Edits to a nanobody against an Acidimicrobiaceae response regulator receiver domain

The target was a response regulator receiver domain-containing protein from Acidimicrobiaceae.

Target sequence: MIVSDSTETRAEIASHLSLIEVQIIEVASGKDVRSYVERHEPDLVISDMQVGSMGGYAIVMDLRLEESGGRQGHTPVLLLLDRRADVFLARRCRAEGYLVKPISGIRLRKAVAALLEGRTFEDSAFRPIETSAR

Starting nanobody, numbered sequentially along the chain: QVQLAESGGGLVQAGGSLRLSCAASGRTSRILKMGWFRQAPGKERDFVAGIYLKTGRTYYADSVKGRFTITRDNYKNTLYLQMDSLKPEDTAVYYCKGLESYSLNLRFGNVWGQGTLVTVSS

Backbone model:
């Protein structure tokens, strides 16, 4: 599932995924994500952090509440970040992965494969420094 | 094609235990994750537990956390659900589900078993 209010972003992501065999569902508004997940049971959600009505942070929180209540299975989320500063938000909401724009097709496909296998994916160029200085 | 077959359902008293099995068989394919769902009479199908086969990462509905354990046997392509401290509200048909990655540019797909009945008496 691809969540973005930008037709251009959805088309770009779909183009990068055309090299692998996946079913694509496009959603233009964050408010619609829960109903689409209930109806279609996607194995992965790819969302802009900035999407109309309900941002990517809130989408992750909403899907985890639905999972906790048994209404849905676990749905991994890959967040698409406009800025490096949003990395801390992506980690705080415990999204399974993030990529910082511009999105490369190679990084996107690696992230999708990792998340479909139950792994996490952090964009290596933007990983936070968690210990000593480098 | 992959086929899933559940077994191990039956009648058990409240507070009892049961172990469900889900055997995967058929043509070679790559199953990415497996899970258990249940459907009580007149209700929608609910998620119970899931596991990613490559990482072993597990997740559970809150209603079964601490009572149910999902595990797998990699040799036999068999998924287990150990159900402890069973309650009457656990009474349902239990279904095994798999996410399959098809070879040769096939798309990802879901496969379901036929279900096994679990009845928990008070």
């Amino acid at each position: 599932m691809i969540v973005s209010d930008s037709t251009e972003t959805r088309a770009e992501i779909a183009s990068h995924l055309s090299l692998i065999e996946v079913q694509i569902i496009e959603v233009a508004s964050g408010k619609d994500v829960r109903s689409y997940v209930e109806r279609h049971e996607p194995d992965l959600v790819i969302s802009d952090m900035q999407v109309g009505s309900m941002g990517g942070y809130a989408i992750v929180m909403d899907l985890r509440l639905e999972e906790s209540g048994g209404r849905q299975g676990h749905t991994p989320v890959l967040l698409l970040l406009d800025r490096r500063a949003d990395v801390f938000l992506a980690r705080r909401c415990r999204a399974e992965g993030y990529l910082v724009k511009p999105i490369s097709g190679i990084r996107l496909r690696k992230a999708v494969a990792a998340l479909l296998e139950g792994r996490t994916f952090e964009d290596s160029a933007f990983r936070p420094i968690e210990t000593s200085a480098r | 094609q992959v086929q899933l077959a559940e077994s191990g359902g039956g009648l058990v008293q409240a507070g009892g235990s049961l172990r469900l099995s889900c055997a995967a068989s058929g043509r070679t394919s790559r199953i990415l994750k497996m899970g258990w769902f249940r459907q009580a009479p007149g209700k929608e199908r609910d998620f119970v537990a899931g596991i990613y086969l490559k990482t072993g990462r597990t997740y559970y509905a809150d209603s079964v956390k601490g009572r149910f354990t999902i595990t797998r046997d990699n040799y036999k392509n068999t998924l287990y659900l150990q159900m402890d401290s069973l309650k009457p509200e656990d009474t349902a048909v239990y279904y095994c589900k798999g996410l399959e990655s098809y070879s040769l540019n096939l798309r990802f797909g879901n496969v379901w078993g036929q279900g096994t009945l679990v009845t928990v008496s008070s």

All structures and binding changes here came from a computational model's assessment of predicted interfaces, and none was measured.

N105S, in CDR3 of the binder, appeared inconsequential for predicted binding. N105 had no consistent contact with the target, whereas the serine hydrogen-bonded to the target's E21. Elsewhere, binder R57 gained a hydrogen bond to the backbone of target G118, and binder L106 settled against target I20. These additions brought no net benefit, perhaps because an exposed hydrogen bond largely replaces one to water. The starting design remained the parent.

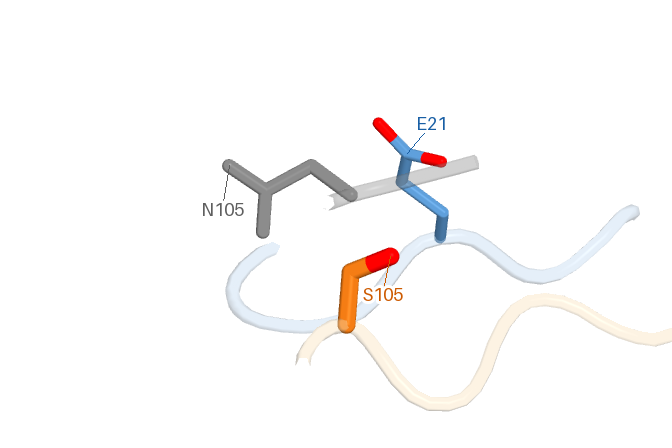
N105S beside target E21, with the old side chain in gray, the new one in orange and target residues in blue. These views use one predicted model apiece and draw its polar contacts as dashes; the discussion ignores those that don't recur across predictions.

T55V, in CDR2, strongly favored binding to the target in the model. The threonine had rested against the target's R119, and the valine lay against the neighboring G118 instead. Valine has nearly the shape of threonine, with a methyl in place of the hydroxyl. A glycine leaves its backbone exposed, so a compact nonpolar group could plausibly sit close there without the cost of stripping water from a hydroxyl. This variant became the parent.

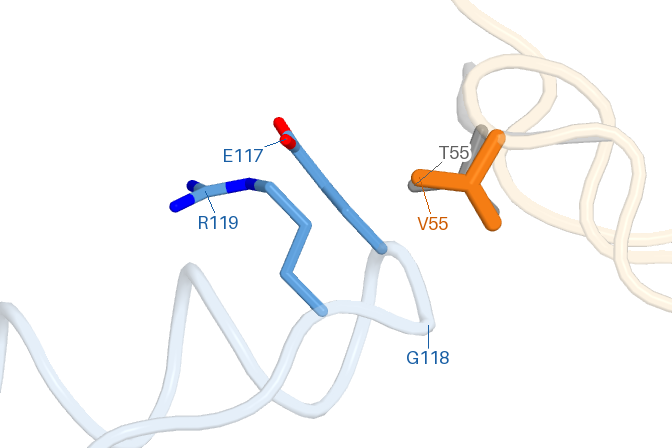
T55V with target E117, G118 and R119.

N105Q was likely a setback for predicted binding. In the new parent, N105 just grazed the target's I20 and A113, while the longer glutamine reached E117 and hydrogen-bonded to it. The contacts did not explain the loss, but this was another new hydrogen bond from position 105 that brought no advantage. The parent was kept.

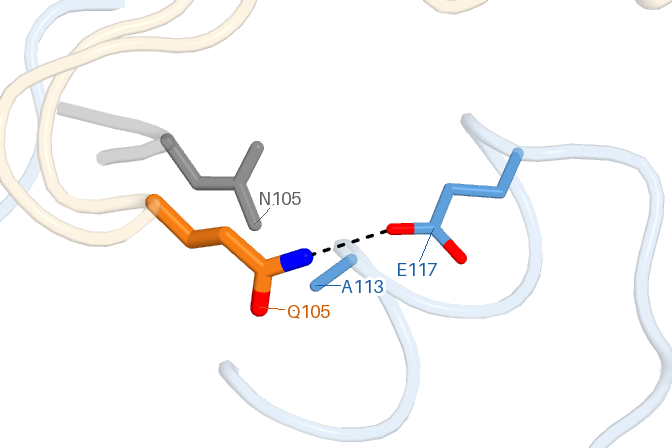
N105Q with target A113 and E117.

N105T appeared detrimental to computed binding. The threonine exchanged the asparagine's faint contacts with target I20 and A113 for equally faint ones with L19 and E21. Its branch near the backbone might have suited the loop poorly, though that was only a guess. None of the replacements at 105 had improved on asparagine, which stayed.

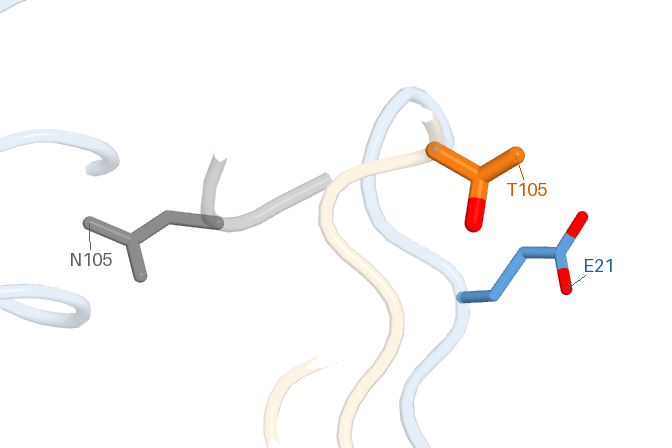
N105T near target E21, with the old binder laid onto the new pose.

Y59S, in CDR2, was predicted to disfavor binding. The tyrosine had both lain against the target's H74 and hydrogen-bonded to it, whereas the serine only brushed H74 and E67. Binder K33 also gave up its salt bridge with target D43 and bonded to the H74 backbone instead. Serine kept a hydroxyl but lacked the ring that supplied reach and surface, which probably accounted for the loss. The edit was dropped.

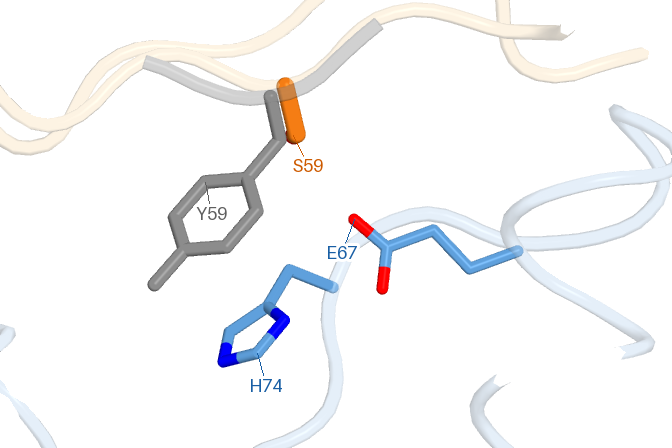
Y59S with target E67 and H74.

V55R was likely a major setback for binding in the model. Where the valine had fitted against target G118, the arginine left the complex without a reliably predicted arrangement, so its contacts could not be interpreted. A long cation may have been hard to accommodate so close to the backbone and to the target's own R119. Valine was retained.

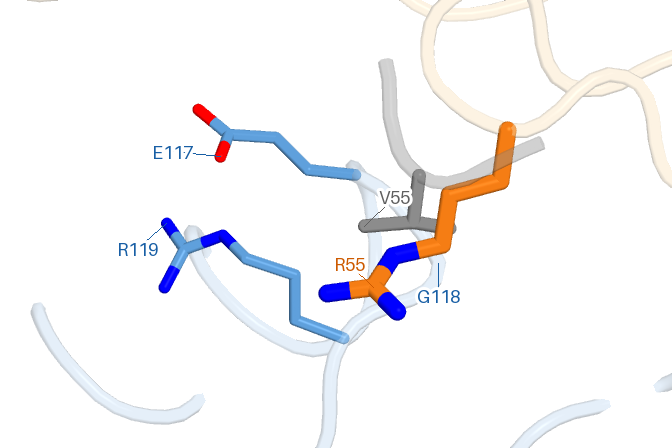
V55R with target E117, G118 and R119.

L106V, in CDR3, appeared detrimental to predicted binding. The main-chain hydrogen bond from this position to target E21 survived, but binder N110 lost its hydrogen bond to target D43. The shorter, branched side chain may therefore have shifted the loop, with the cost showing up several residues away. The parent kept its leucine.

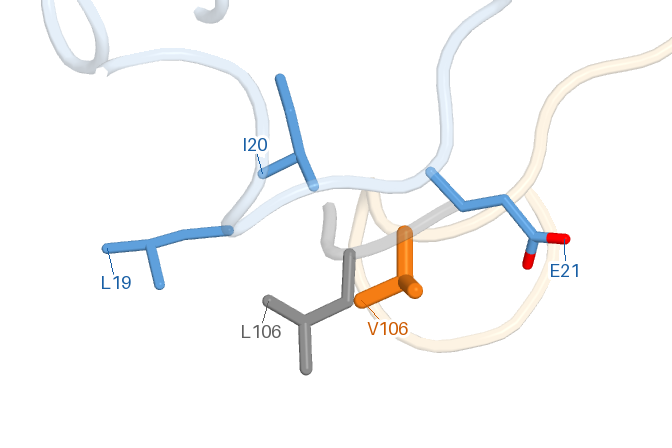
L106V with target L19, I20 and E21.

K97H, at the base of CDR3, strongly disfavored binding in the prediction. The lysine had made only glancing contact with target E41, and the histidine had no persistent contact at all. Binder L106 also lost its main-chain hydrogen bond to target E21. So large an effect from so marginal a contact suggested that K97 helped to position CDR3, or that its charge mattered near the acidic E41. The edit was not carried forward.

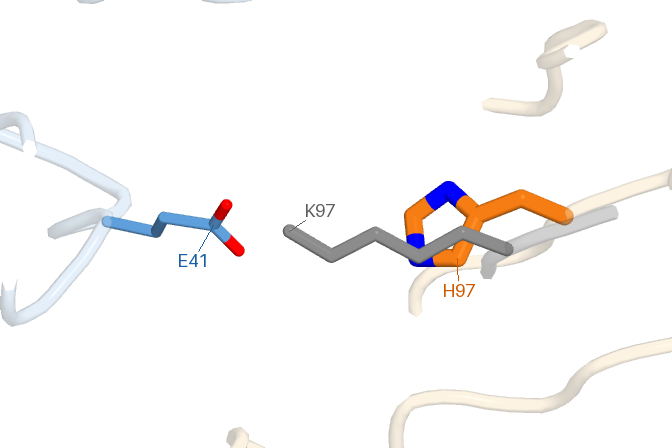
K97H near target E41.

Y52M, in CDR2, was likely a severe setback for computed binding. The tyrosine had spanned the target's H74, L116, E117 and G118, and with methionine the model could not place the binder with confidence. A broad, rigid ring can cover a loop and the end of a helix at once, and a narrow, flexible chain presumably could not. Y52 stayed.

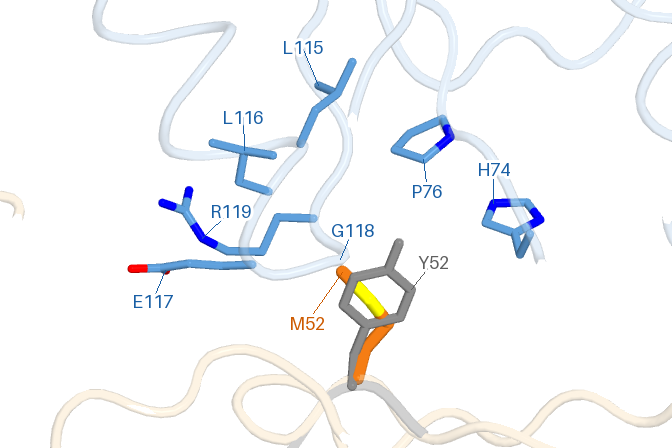
Y52M laid onto the earlier design's pose, with target H74, P76 and L115 through R119.

N110K, in CDR3, appeared inconsequential for modelled binding. The asparagine's hydrogen bond to target D43 became a salt bridge, and the lysine also bonded to the backbone of target E41. Binder K97 gained a salt bridge with E41, while binder L32 lost contact with target E117. The charge suited this acidic patch, but desolvation and the lost contact may have offset the gains. The parent was unchanged.

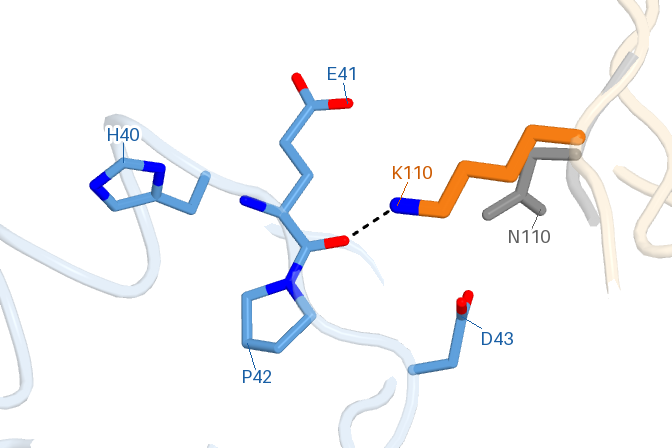
N110K with target H40, E41, P42 and D43.

F108Y, in CDR3, was predicted to favor binding to the target. Both rings nestled against the target's I20, V22 and L116, and both residues made a main-chain hydrogen bond to E21. With the same contacts before and after, the source of the gain was unclear. Tyrosine preserved the aromatic fit to this hydrophobic patch, and its hydroxyl may have suited a partly exposed edge. This variant became the parent.

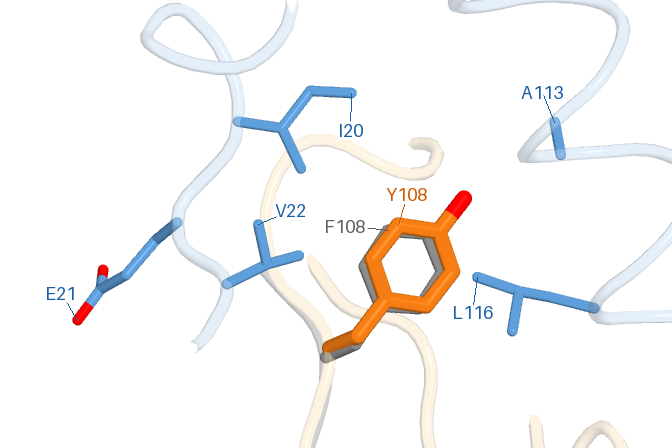
F108Y with target I20, E21, V22, A113 and L116.

T58I, in CDR2, was likely a wash for predicted binding. Neither side chain engaged the target in a lasting way, and although binder F47, in the framework, lost its packing against target G70, that made little apparent difference. Unlike at position 55, a nonpolar replacement for threonine here had no target surface to cover. The edit was not kept.

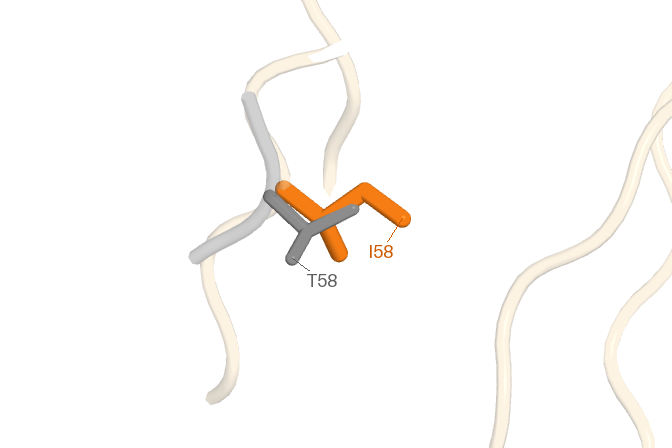
T58I, with no target residue close enough to be drawn.

K33R, in CDR1, appeared to make little difference to computed binding. The lysine had formed a salt bridge with target D43, whereas the arginine lay along target H74 and hydrogen-bonded to its backbone. Binder F47 again lost its packing against target G70. One set of interactions seemed to have been traded for another of similar worth, and the parent kept lysine.

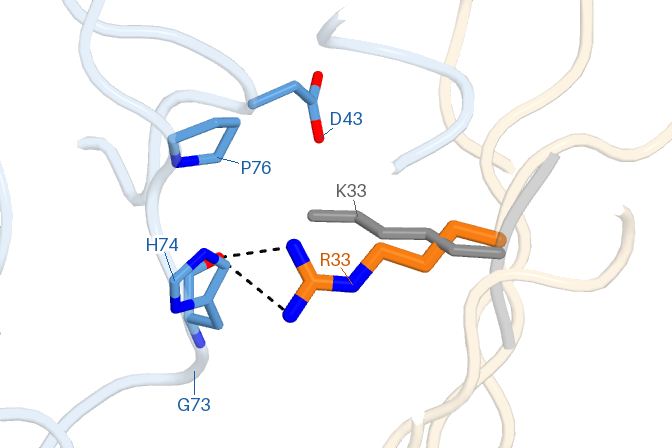
K33R with target D43, G73, H74 and P76.

R107K, in CDR3, had a neutral influence on predicted binding. Like the arginine, the lysine leaned on target E21 and formed a salt bridge with it. A positive charge on a long side chain seemed sufficient, with no particular need for the guanidinium group. The parent stood.

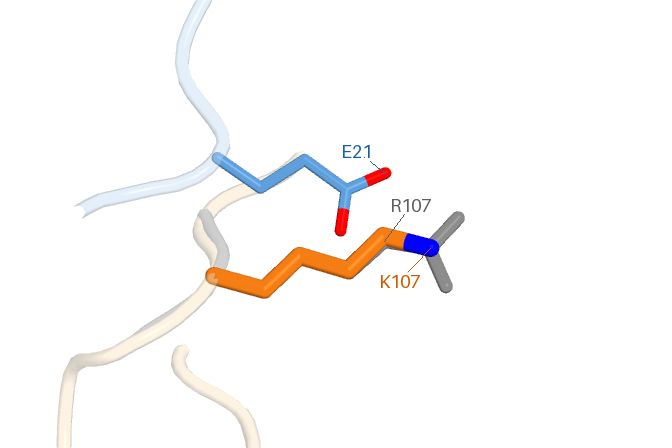
R107K beside target E21.

N110H was likely a wash for binding in the model. The histidine preserved the asparagine's hydrogen bond to target D43 and added some packing against the same residue. Asparagine, lysine and histidine could all donate to this carboxylate, which may be why they fared alike. Asparagine was retained.

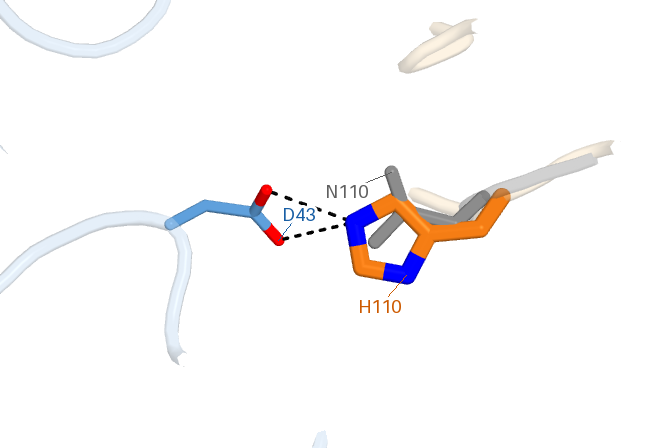
N110H beside target D43.

The best design overall carried T55V and F108Y. It had a confidently modelled interface and was predicted to bind far better than the starting nanobody.

Final sequence: QVQLAESGGGLVQAGGSLRLSCAASGRTSRILKMGWFRQAPGKERDFVAGIYLKVGRTYYADSVKGRFTITRDNYKNTLYLQMDSLKPEDTAVYYCKGLESYSLNLRYGNVWGQGTLVTVSS

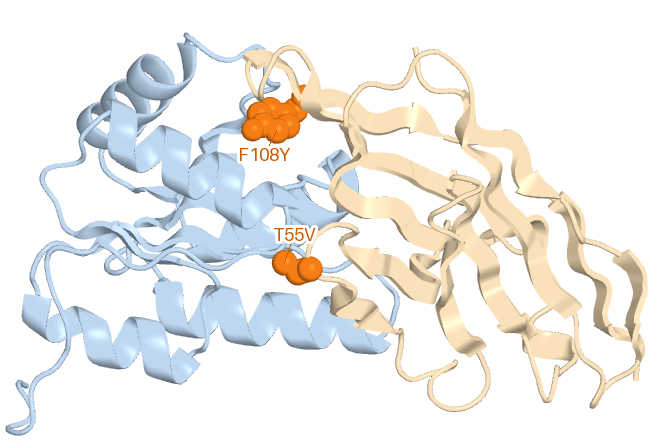
The whole final complex, with the target in pale blue, the binder in pale orange and the side chains that differ from the start as orange spheres.

The predictions favored a binder with well-fitted side chains on two parts of this target. Around the target's H74 and L116 to G118, they favored a broad aromatic at binder position 52, a compact nonpolar residue at 55 and the reach of tyrosine at 59. Over the target's I20, V22 and L116, they favored an aromatic at 108, tyrosine more than phenylalanine, with the main chain of binder residues 106 and 108 bonded to target E21. Leucine at 106 and lysine at 97 were also preferred, possibly because they supported that loop.

Around these, the final model paired the target's acidic residues with basic ones on the binder: E117 with R30 and K54, D43 with K33, E41 with R45, and E21 with R107. Binder F47 and D62 added main-chain bonds to target G70 and S68. Of these positions only 33 and 107 were varied, and each accepted either lysine or arginine, while nearby 110 accepted several hydrogen-bond donors. The predictions argued against arginine at 55, against giving up the rings at 52 and 59, and against histidine at 97, valine at 106, or glutamine or threonine at 105. They gave no reward for simply adding polar contacts at 105 or 110.